# Nanobody mutations at the surface of an ArsR-type protein

The site on this HTH arsR-type domain-containing protein posed a mixed chemical problem: a binder had to cover small, nonpolar side chains on helices and loops without leaving the charged groups among them buried and unpaired.

Target sequence: MWPMSFEIPDREEIDLSLVLHALSDPQRRGIVAELALSEEPRPCGSFAPEITKSTRTHHFRVLREAGLVEQWKEGTSKMSRLRRDDIDARFPGLLDSVLAAPVVI

Starting nanobody: QLQLVESGGGLVQPGGSLRLSCEASGSVSSLVLEAWYRQAPGKQRELVAWIFSDGLKNYADSVKGRFTISRDNAKNTVYLQMNSLRPEDTAIYYCAALTYREGKIRNHWGKGTPVTVSS

Structure prediction before any mutation:
């Protein structure tokens, strides 16, 4: 049985404005940086204690709809993966530069 | 280039506490993110917590309220304070980092420090 997956844009549909909006939030940048650190799909669930489950779901929805993240279910776990190849193909260098911004300051 | 060395692991009873340390050396000025991961026998490696270079933090749901990540920039050391330990926290704990140099993000992993929670 194939894992269930969540709706995401095709590579050609990835929109710059949506990507920039998704990356404007520091916690979403943290999620993306964590996914960049891992080279394999990860269960969702890494948020500060003050972030509600609904806020976490919202952040992943924004990332998924922008085309930065894809998600699917494996058993009871919701898995996430960074769409690194698609984002890099659409916007070369953008992701690495944005994630590095705190270092440059 | 960047080297990560974990310490502070050991044997502890349930309900006890440990503090893990991850000392970074080498190209430390390029650090973007540091994280703790853990891997229990027979399981996939999982995120525990991360800390961004600007101080933003996050935690896995399973450790929220019990574990605290912090950084001492003067010592280039990241800590994981683990309180209210449970047998389920038994794992090898790994320090990991992202660096940014010459326009690229790169991954780095330590060798791990074992933690056993058992009566």
């Amino acid at each position: 049985m194939w894992p269930m997956s969540f709706e995401i844009p095709d590579r050609e549909e990835i929109d710059l404005s949506l990507v920039l909006h998704a990356l404007s939030d520091p916690q979403r940048r943290g999620i993306v940086a964590e996914l960049a650190l891992s080279e394999e799909p990860r269960p969702c669930g890494s948020f500060a204690p003050e972030i509600t489950k609904s806020t976490r779901t919202h952040h992943f929805r924004v990332l998924r709809e922008a085309g930065l993240v894809e998600q699917w279910k494996e058993g009871t776990s919701k898995m996430s993966r960074l769409r690194r190849d698609d984002i890099d193909a659409r916007f070369p260098g953008l992701l690495d530069s944005v994630l590095a911004a705190p270092v440059v300051i | 280039q960047l080297q990560l060395v974990e310490s502070g692991g050991g044997l502890v009873q349930p309900g006890g506490s440990l503090r893990l340390s991850c000392e970074a050396s080498g190209s430390v000025s390029s650090l973007v993110l540091e994280a703790w991961y853990r891997q229990a026998p027979g399981k996939q490696r999982e995120l525990v917590a991360w800390i961004f270079s600007d101080g933003l933090k996050n935690y896995a749901d399973s450790v929220k309220g019990r574990f605290t990540i912090s950084r001492d920039n003067a010592k280039n050391t990241v800590y994981l304070q683990m309180n209210s330990l449970r047998p389920e926290d038994t794992a090898i704990y790994y320090c990991a980092a992202l660096t940014y140099r010459e326009g690229k993000i790169r991954n780095h992993w330590g060798k791990g420090t074992p933690v056993t929670v058992s009566s």

Nothing was measured; every structure was predicted, and every binding outcome was inferred from those predictions. Residues are numbered sequentially along each chain, not by an antibody scheme.

In the starting model, the binder's CDR2 loop lay against target Pro26, Gln27 and Gly30, several binder side chains surrounded target Leu37, and CDR3 reached target Asp96 and Ala100. A script chose the mutations, all in the binder. Each variant was built on and compared with the reference, the best design up to that point.

(1) Leu56Val, Asn58Met and Ala96Leu together were predicted to bind worse. No reliable pose emerged, so only the former contacts offered clues. Methionine could not replace the hydrogen bond from binder Asn58 to the backbone of target Ala48, and leucine at position 96 may have crowded target Leu37.

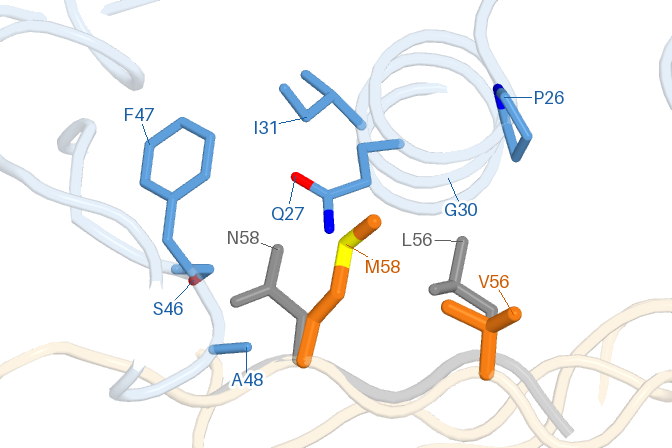
Asn58Met and Leu56Val are overlaid on the earlier pose, with old side chains gray, new ones orange, and target residues including Pro26, Gln27 and Ala48 blue. Here and below, any dashes link polar atoms that lie close in one sampled model; the text goes by what most predictions agree on, which may be fewer bonds.

(2) Leu56Tyr alone was predicted to bind better and gave a new reference. Leucine had rested on target Pro26 and Gln27, whereas tyrosine met Val103 and Ile105 at the target's C-terminus. Binder Phe52 also gained contact with target Val103. The ring's reach to this nonpolar tail probably outweighed the losses, which included a salt bridge from binder Asp61 to target Arg56.

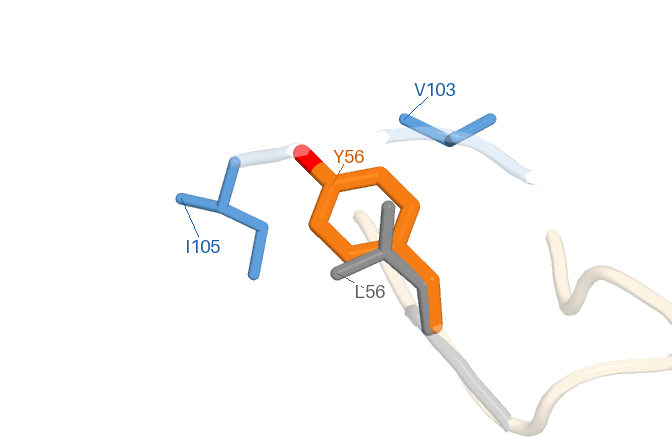
Leu56Tyr is shown with target Val103 and Ile105, with the old binder overlaid on the new pose.

(3) Val32Ile, Ile105Ser and Asn107Pro left predicted binding about the same, and the reference stood. Binder Ile32 touched target Leu99 as well as Ala100, while serine traded nonpolar packing for hydrogen bonds to target Arg84 and Asp96. Proline lay against target Leu37 and Glu39 but gave up asparagine's hydrogen bond to the Leu37 backbone. Gains and losses may have cancelled.

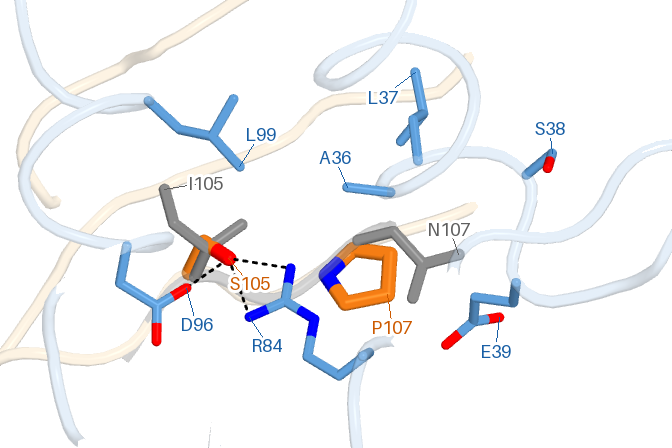
Ile105Ser and Asn107Pro appear near target Leu37, Glu39, Arg84 and Asp96.

(4) The variant carrying Val32Ala, Leu33Phe, Leu98Asp and Ile105Val was predicted to bind far worse and could not be placed reliably. Binder Leu98 had covered target Ala36 and Leu37, where burying a carboxylate would be costly. The smaller residues at 32 and 105 may also have weakened packing, but the effects could not be separated.

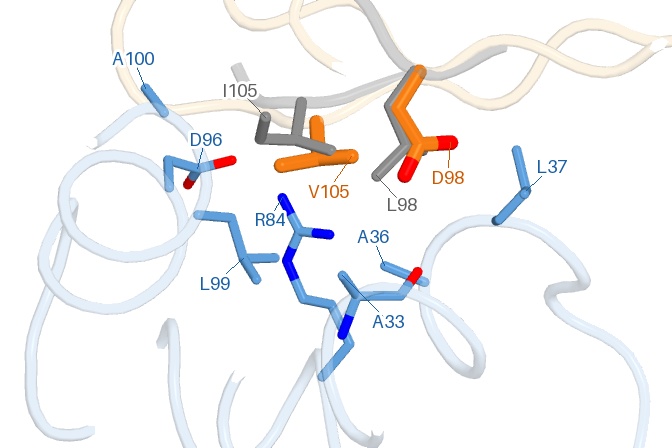
Ile105Val and Leu98Asp are overlaid on the earlier pose beside target Ala36, Leu37, Asp96 and Leu99.

(5) With Val32Trp, Trp50Tyr, Phe52Leu and Ala97Met, predicted binding was far worse. The pose was uncertain. Tryptophan may have been too large for valine's place against target Ala100, and tyrosine offered less surface than binder Trp50 had laid over target Gly30 and Glu34.

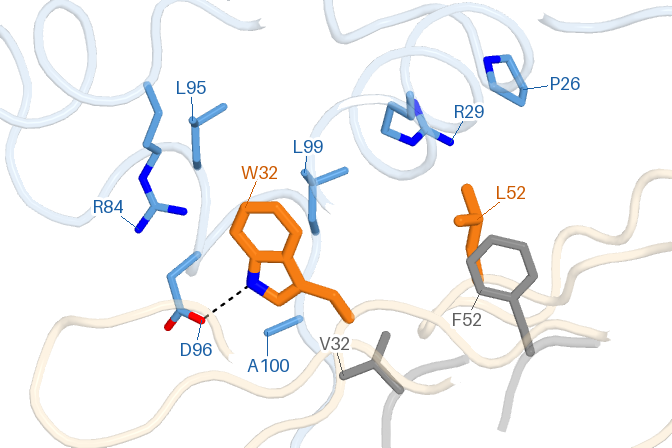
Val32Trp and Phe52Leu are shown with target Pro26, Arg29, Leu99 and Ala100.

(6) The single mutant Phe52Asn was predicted to bind worse. Phenylalanine had leaned on target Val103, but asparagine found no lasting partner. Neighbouring binder residues Asp54 and Tyr56 also lost their packing against target Pro102 and Val103, respectively. Nonpolar bulk at position 52 therefore appeared to help seat the loop.

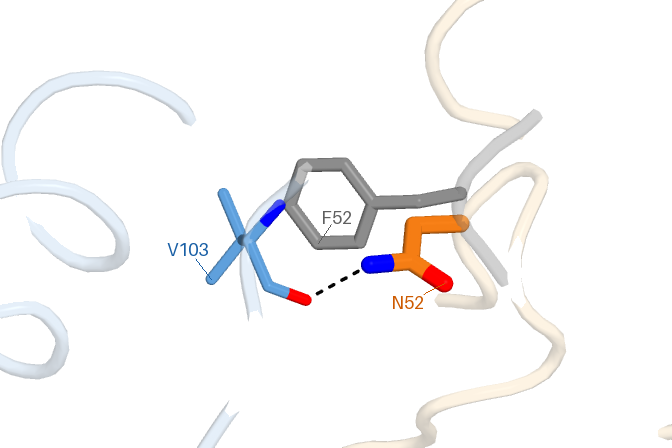
Phe52Asn is shown beside target Val103.

(7) Combining Tyr56Leu, Tyr59Leu and Leu98Ile made predicted binding far worse, with no dependable pose. The reversion removed the ring that had helped in variant 2. Isoleucine, which branches nearer the backbone than leucine, may also have fitted poorly against target Ala36 and Leu37. Binder Tyr59 had only grazed the target.

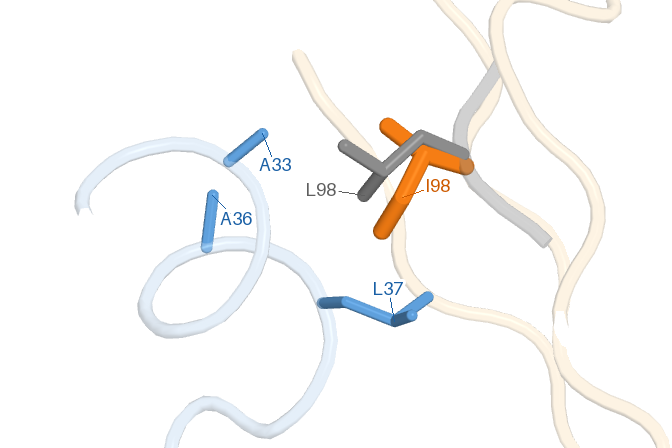
Leu98Ile is overlaid on the earlier pose near target Ala33, Ala36 and Leu37.

(8) Val32Ile, Asp54Glu and Asn107Pro were together predicted to bind far better, and all entered the reference. The pose shifted. Aspartate had hydrogen-bonded to the backbone of target Val103; glutamate, one methylene longer, formed a salt bridge with target Arg29 while still touching Pro102. Isoleucine added contact with target Leu99, and proline only brushed target Leu37 and Glu39. Because those two mutations had also occurred in the neutral variant 3, Asp54Glu was the likeliest contributor, although it was not tested alone.

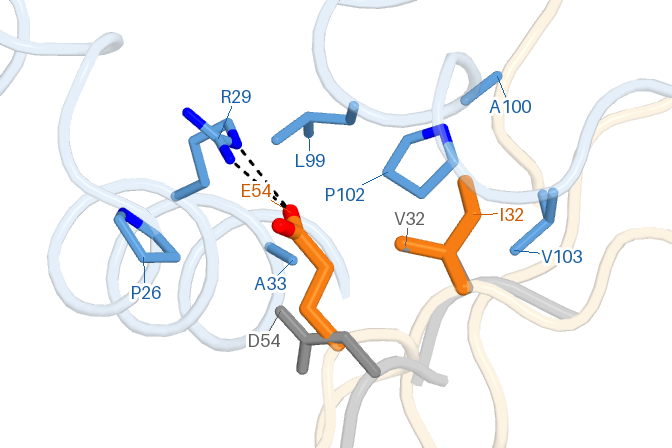
Asp54Glu and Val32Ile are shown with target Arg29, Leu99, Ala100 and Pro102, with the old binder overlaid on the new pose.

(9) Phe52Leu, Ser53Val, Lys57Thr and Ile105Ser gave a variant predicted to bind better, which became the reference. Leucine contacted target Pro26 and Gly30, where phenylalanine had covered Arg29, Gly30 and Ala33. Valine firmed up a marginal contact with target Pro102, and the threonine backbone hydrogen-bonded to target Gln27. Binder Ser105 hydrogen-bonded to target Arg84 and Asp96, plausibly suiting that charged pair better than isoleucine had. No single mutation could be credited.

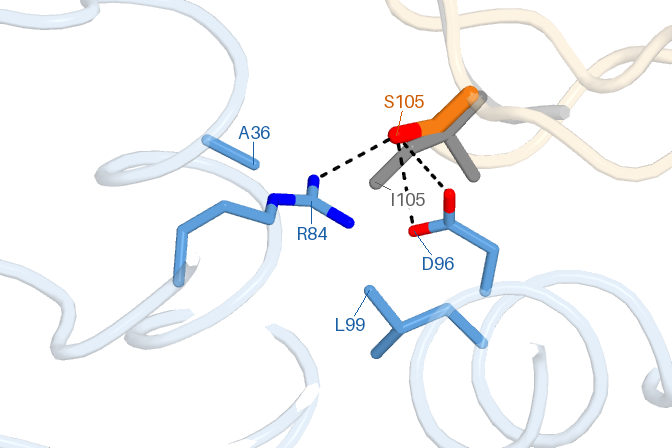
Ile105Ser appears with target Ala36, Arg84, Asp96 and Leu99.

(10) Ala35Phe, Leu52Met, Tyr100His and Pro107His were jointly predicted to bind far worse, and the complex had no well-defined arrangement. Binder Tyr100 had lain across target Asp96, Ser97 and Ala100 and hydrogen-bonded to Ser97, a span histidine may not have matched. Phenylalanine also added bulk near target Leu37.

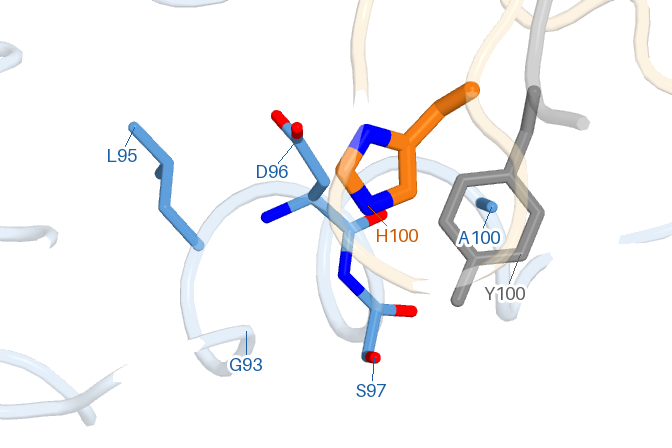
Tyr100His is overlaid on the earlier pose beside target Asp96, Ser97 and Ala100.

(11) On its own, Glu54Met made predicted binding far worse. The salt bridge to target Arg29 and the contact with Pro102 disappeared, leaving methionine only skimming target Pro26 and Arg29. Binder Trp50, Leu52 and Val53 also lost contacts. Methionine has similar length without charge, and the earlier aspartate had charge with less reach, so this position appeared to need both.

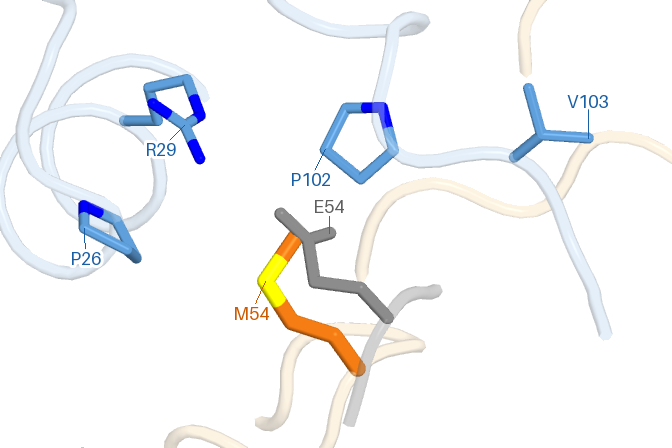
Glu54Met is shown with target Pro26, Arg29, Pro102 and Val103.

(12) The variant with Glu54Trp, Asn58Glu, Tyr100Lys and Pro107Phe was predicted to bind far worse. It yielded no trustworthy pose. Losing the carboxylate that paired with target Arg29 may have been enough, given variant 11, but the aromatic ring over target Ser97 and Ala100 was also gone.

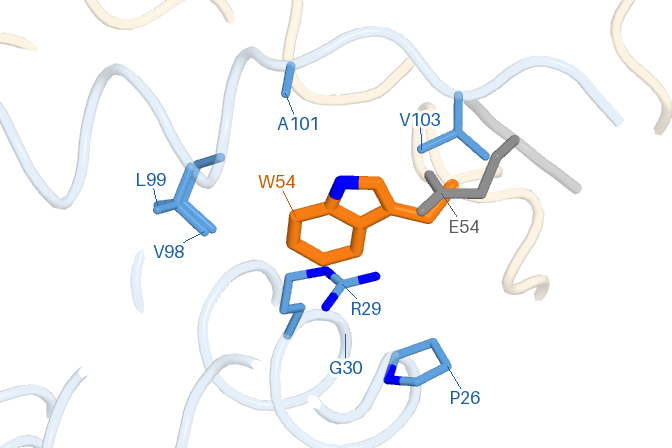
Glu54Trp appears near target Pro26, Arg29, Gly30 and Val103.

(13) For Ile32Pro, Leu52Ile, Tyr100Arg and Ser105Asp, the prediction was far worse binding, without a reliable pose. Aspartate would have put a negative charge beside target Asp96, and arginine would have replaced an aromatic contact with a flexible cation. Proline may also have distorted CDR1 where it met target Leu99 and Ala100.

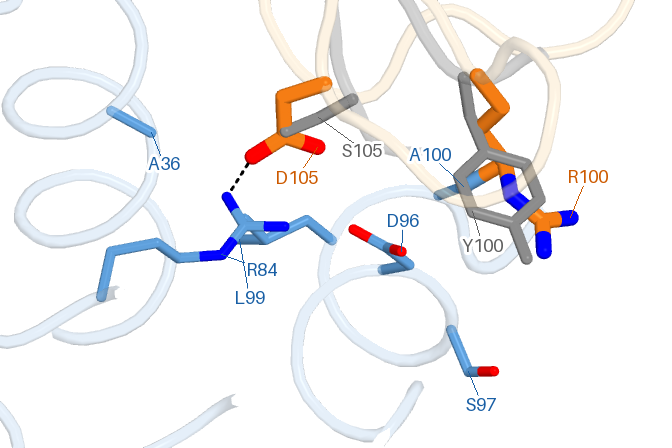
Tyr100Arg and Ser105Asp are shown with target Arg84, Asp96, Ser97 and Ala100.

(14) Asn58Gln was predicted to bind about as well as the reference and was not kept. The longer amide preserved the hydrogen bond to target Gln27 but no longer rested on target Ala48, while binder Val53 gained contact with target Val103. Either amide seemed adequate here.

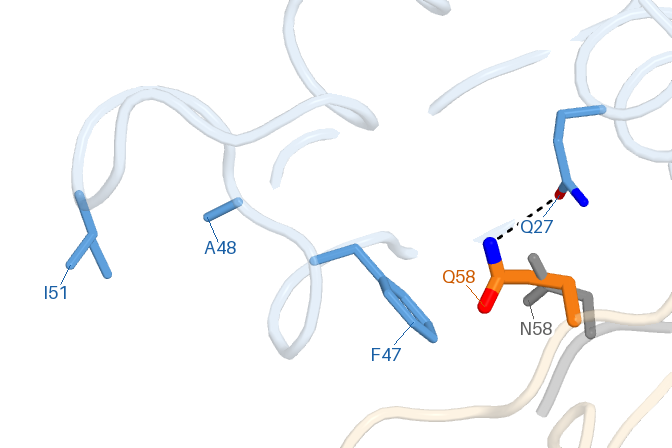
Asn58Gln appears beside target Gln27, Phe47, Ala48 and Ile51.

(15) Val28Thr, Ser30Gly, Leu33Met and Ser105Thr led to far worse predicted binding. Binder positions 28 and 30 had no stable target contact before or after, and Thr105 kept serine's hydrogen bonds. The clearest change was at position 33, where leucine's packing against target Gly30 and Ala33 gave way to glancing contacts. Binder Tyr37 also lost its hydrogen bond to target Glu34.

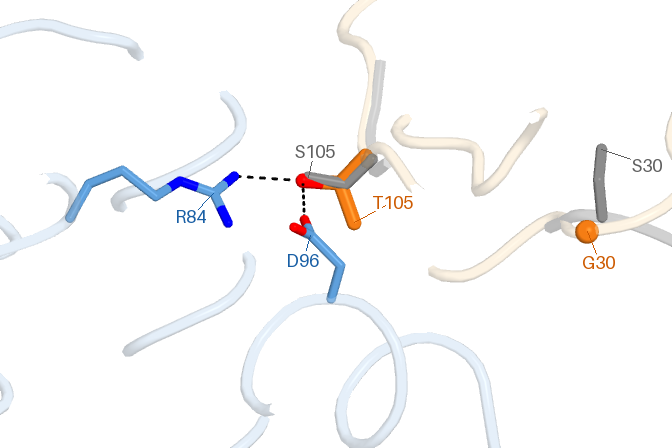
Ser105Thr and Ser30Gly are shown with target Arg84 and Asp96.

(16) A variant combining Val28Thr, Ser30Gly, Leu31Ile and Leu33Met was predicted to bind far worse. Here methionine did sit against target Gly30, Ala33 and Glu34, and binder Gly30 and Ile31 grazed target Val103, so contacts at the mutated sites did not explain the result. An indirect effect was possible: binder Tyr37 again lost its bond to target Glu34, and binder Trp50 lost contact with target Gln27.

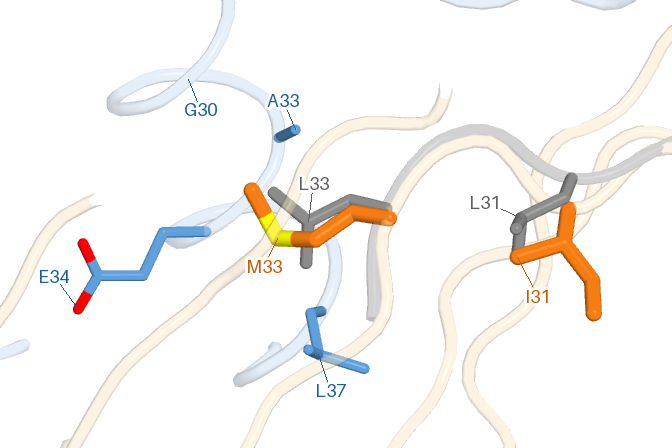
Leu33Met and Leu31Ile appear with target Gly30, Ala33, Glu34 and Leu37.

(17) Leu31Ile, Leu33Met, Arg101Glu and Ser105Thr were together predicted to bind worse. Methionine touched target Ala33 and Glu34 but gave up Gly30, threonine lost the backbone hydrogen bond to target Asp96, and binder position 101 still had no steady partner. Leu33Met was common to variants 15 to 17, suggesting that branched leucine fitted this helix better, though no variant isolated it.

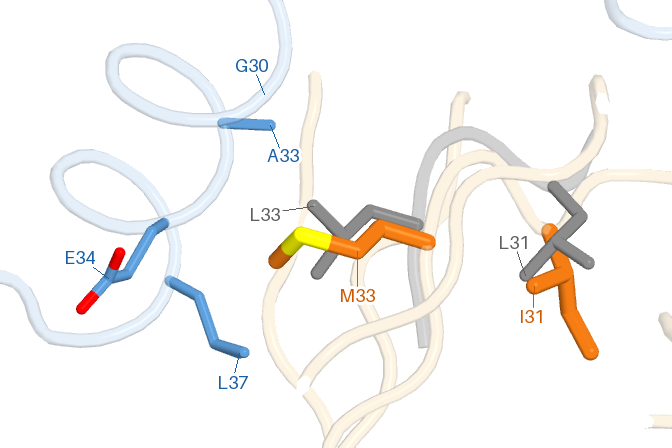
Target Gly30, Ala33, Glu34 and Leu37 are drawn with Leu33Met and Leu31Ile.

(18) With Trp50Tyr, Tyr59Pro and Tyr100Arg, the nanobody was predicted to bind far worse and could not be positioned with confidence. Possible causes were a smaller ring over target Gln27, Gly30 and Glu34, a backbone constrained by proline, and the loss of tyrosine's packing and hydrogen bond at target Ser97.

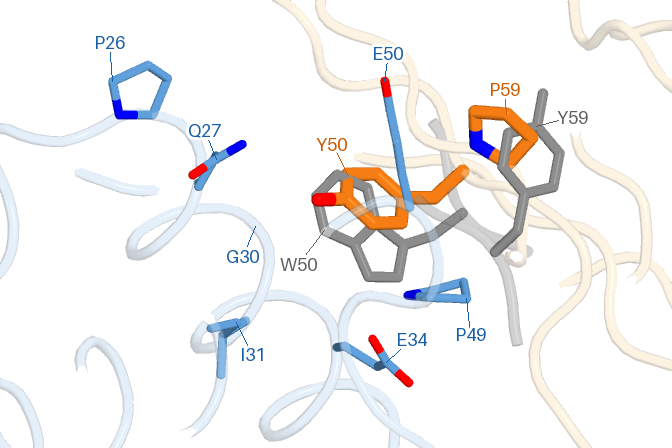
Trp50Tyr and Tyr59Pro are shown with target Gln27, Gly30, Glu34 and Pro49.

Variant 9 was the best design overall and was predicted to bind far better than the start, with a confidently modelled interface. It carried Val32Ile, Phe52Leu, Ser53Val, Asp54Glu, Leu56Tyr, Lys57Thr, Ile105Ser and Asn107Pro.

Final sequence: QLQLVESGGGLVQPGGSLRLSCEASGSVSSLILEAWYRQAPGKQRELVAWILVEGYTNYADSVKGRFTISRDNAKNTVYLQMNSLRPEDTAIYYCAALTYREGKSRPHWGKGTPVTVSS

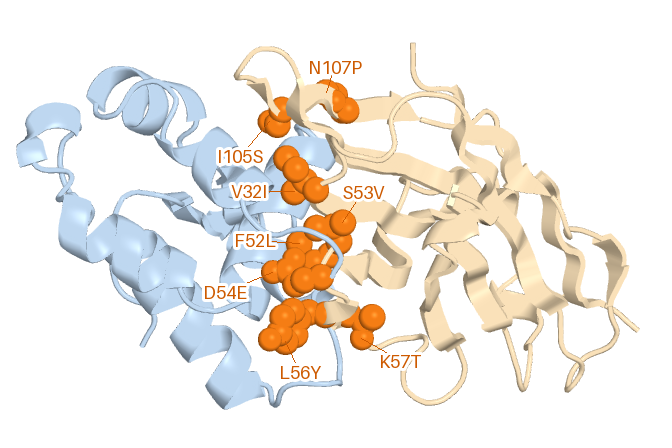
The final complex is shown with the target pale blue, the binder pale orange, and side chains that differ from the start as orange spheres.

The predictions favored nonpolar packing on the target's helices, with polar partners for its charges. Single mutations gave the firmest evidence, all in CDR2: glutamate at binder position 54 to pair with target Arg29, a nonpolar residue at 52, and tyrosine over leucine at 56, although that ring ended up on target Pro26 instead of the tail. In the final model, binder Leu33 and Trp50 covered target Gly30, binder Ala96 and Leu98 met target Leu37, and binder Ile32 and Tyr100 covered target Ala100. Hydrogen bonds joined binder Tyr37 to target Glu34, an amide at 58 to target Gln27, and binder Ser105 to target Arg84 and Asp96.

The predictions disfavored removing the charge at binder position 54 or making 52 small and polar. Less directly, since these changes came only in combinations, they argued against methionine at 33, replacing Trp50 or Tyr100, adding bulk or charge against target Leu37, and placing an acid beside target Asp96.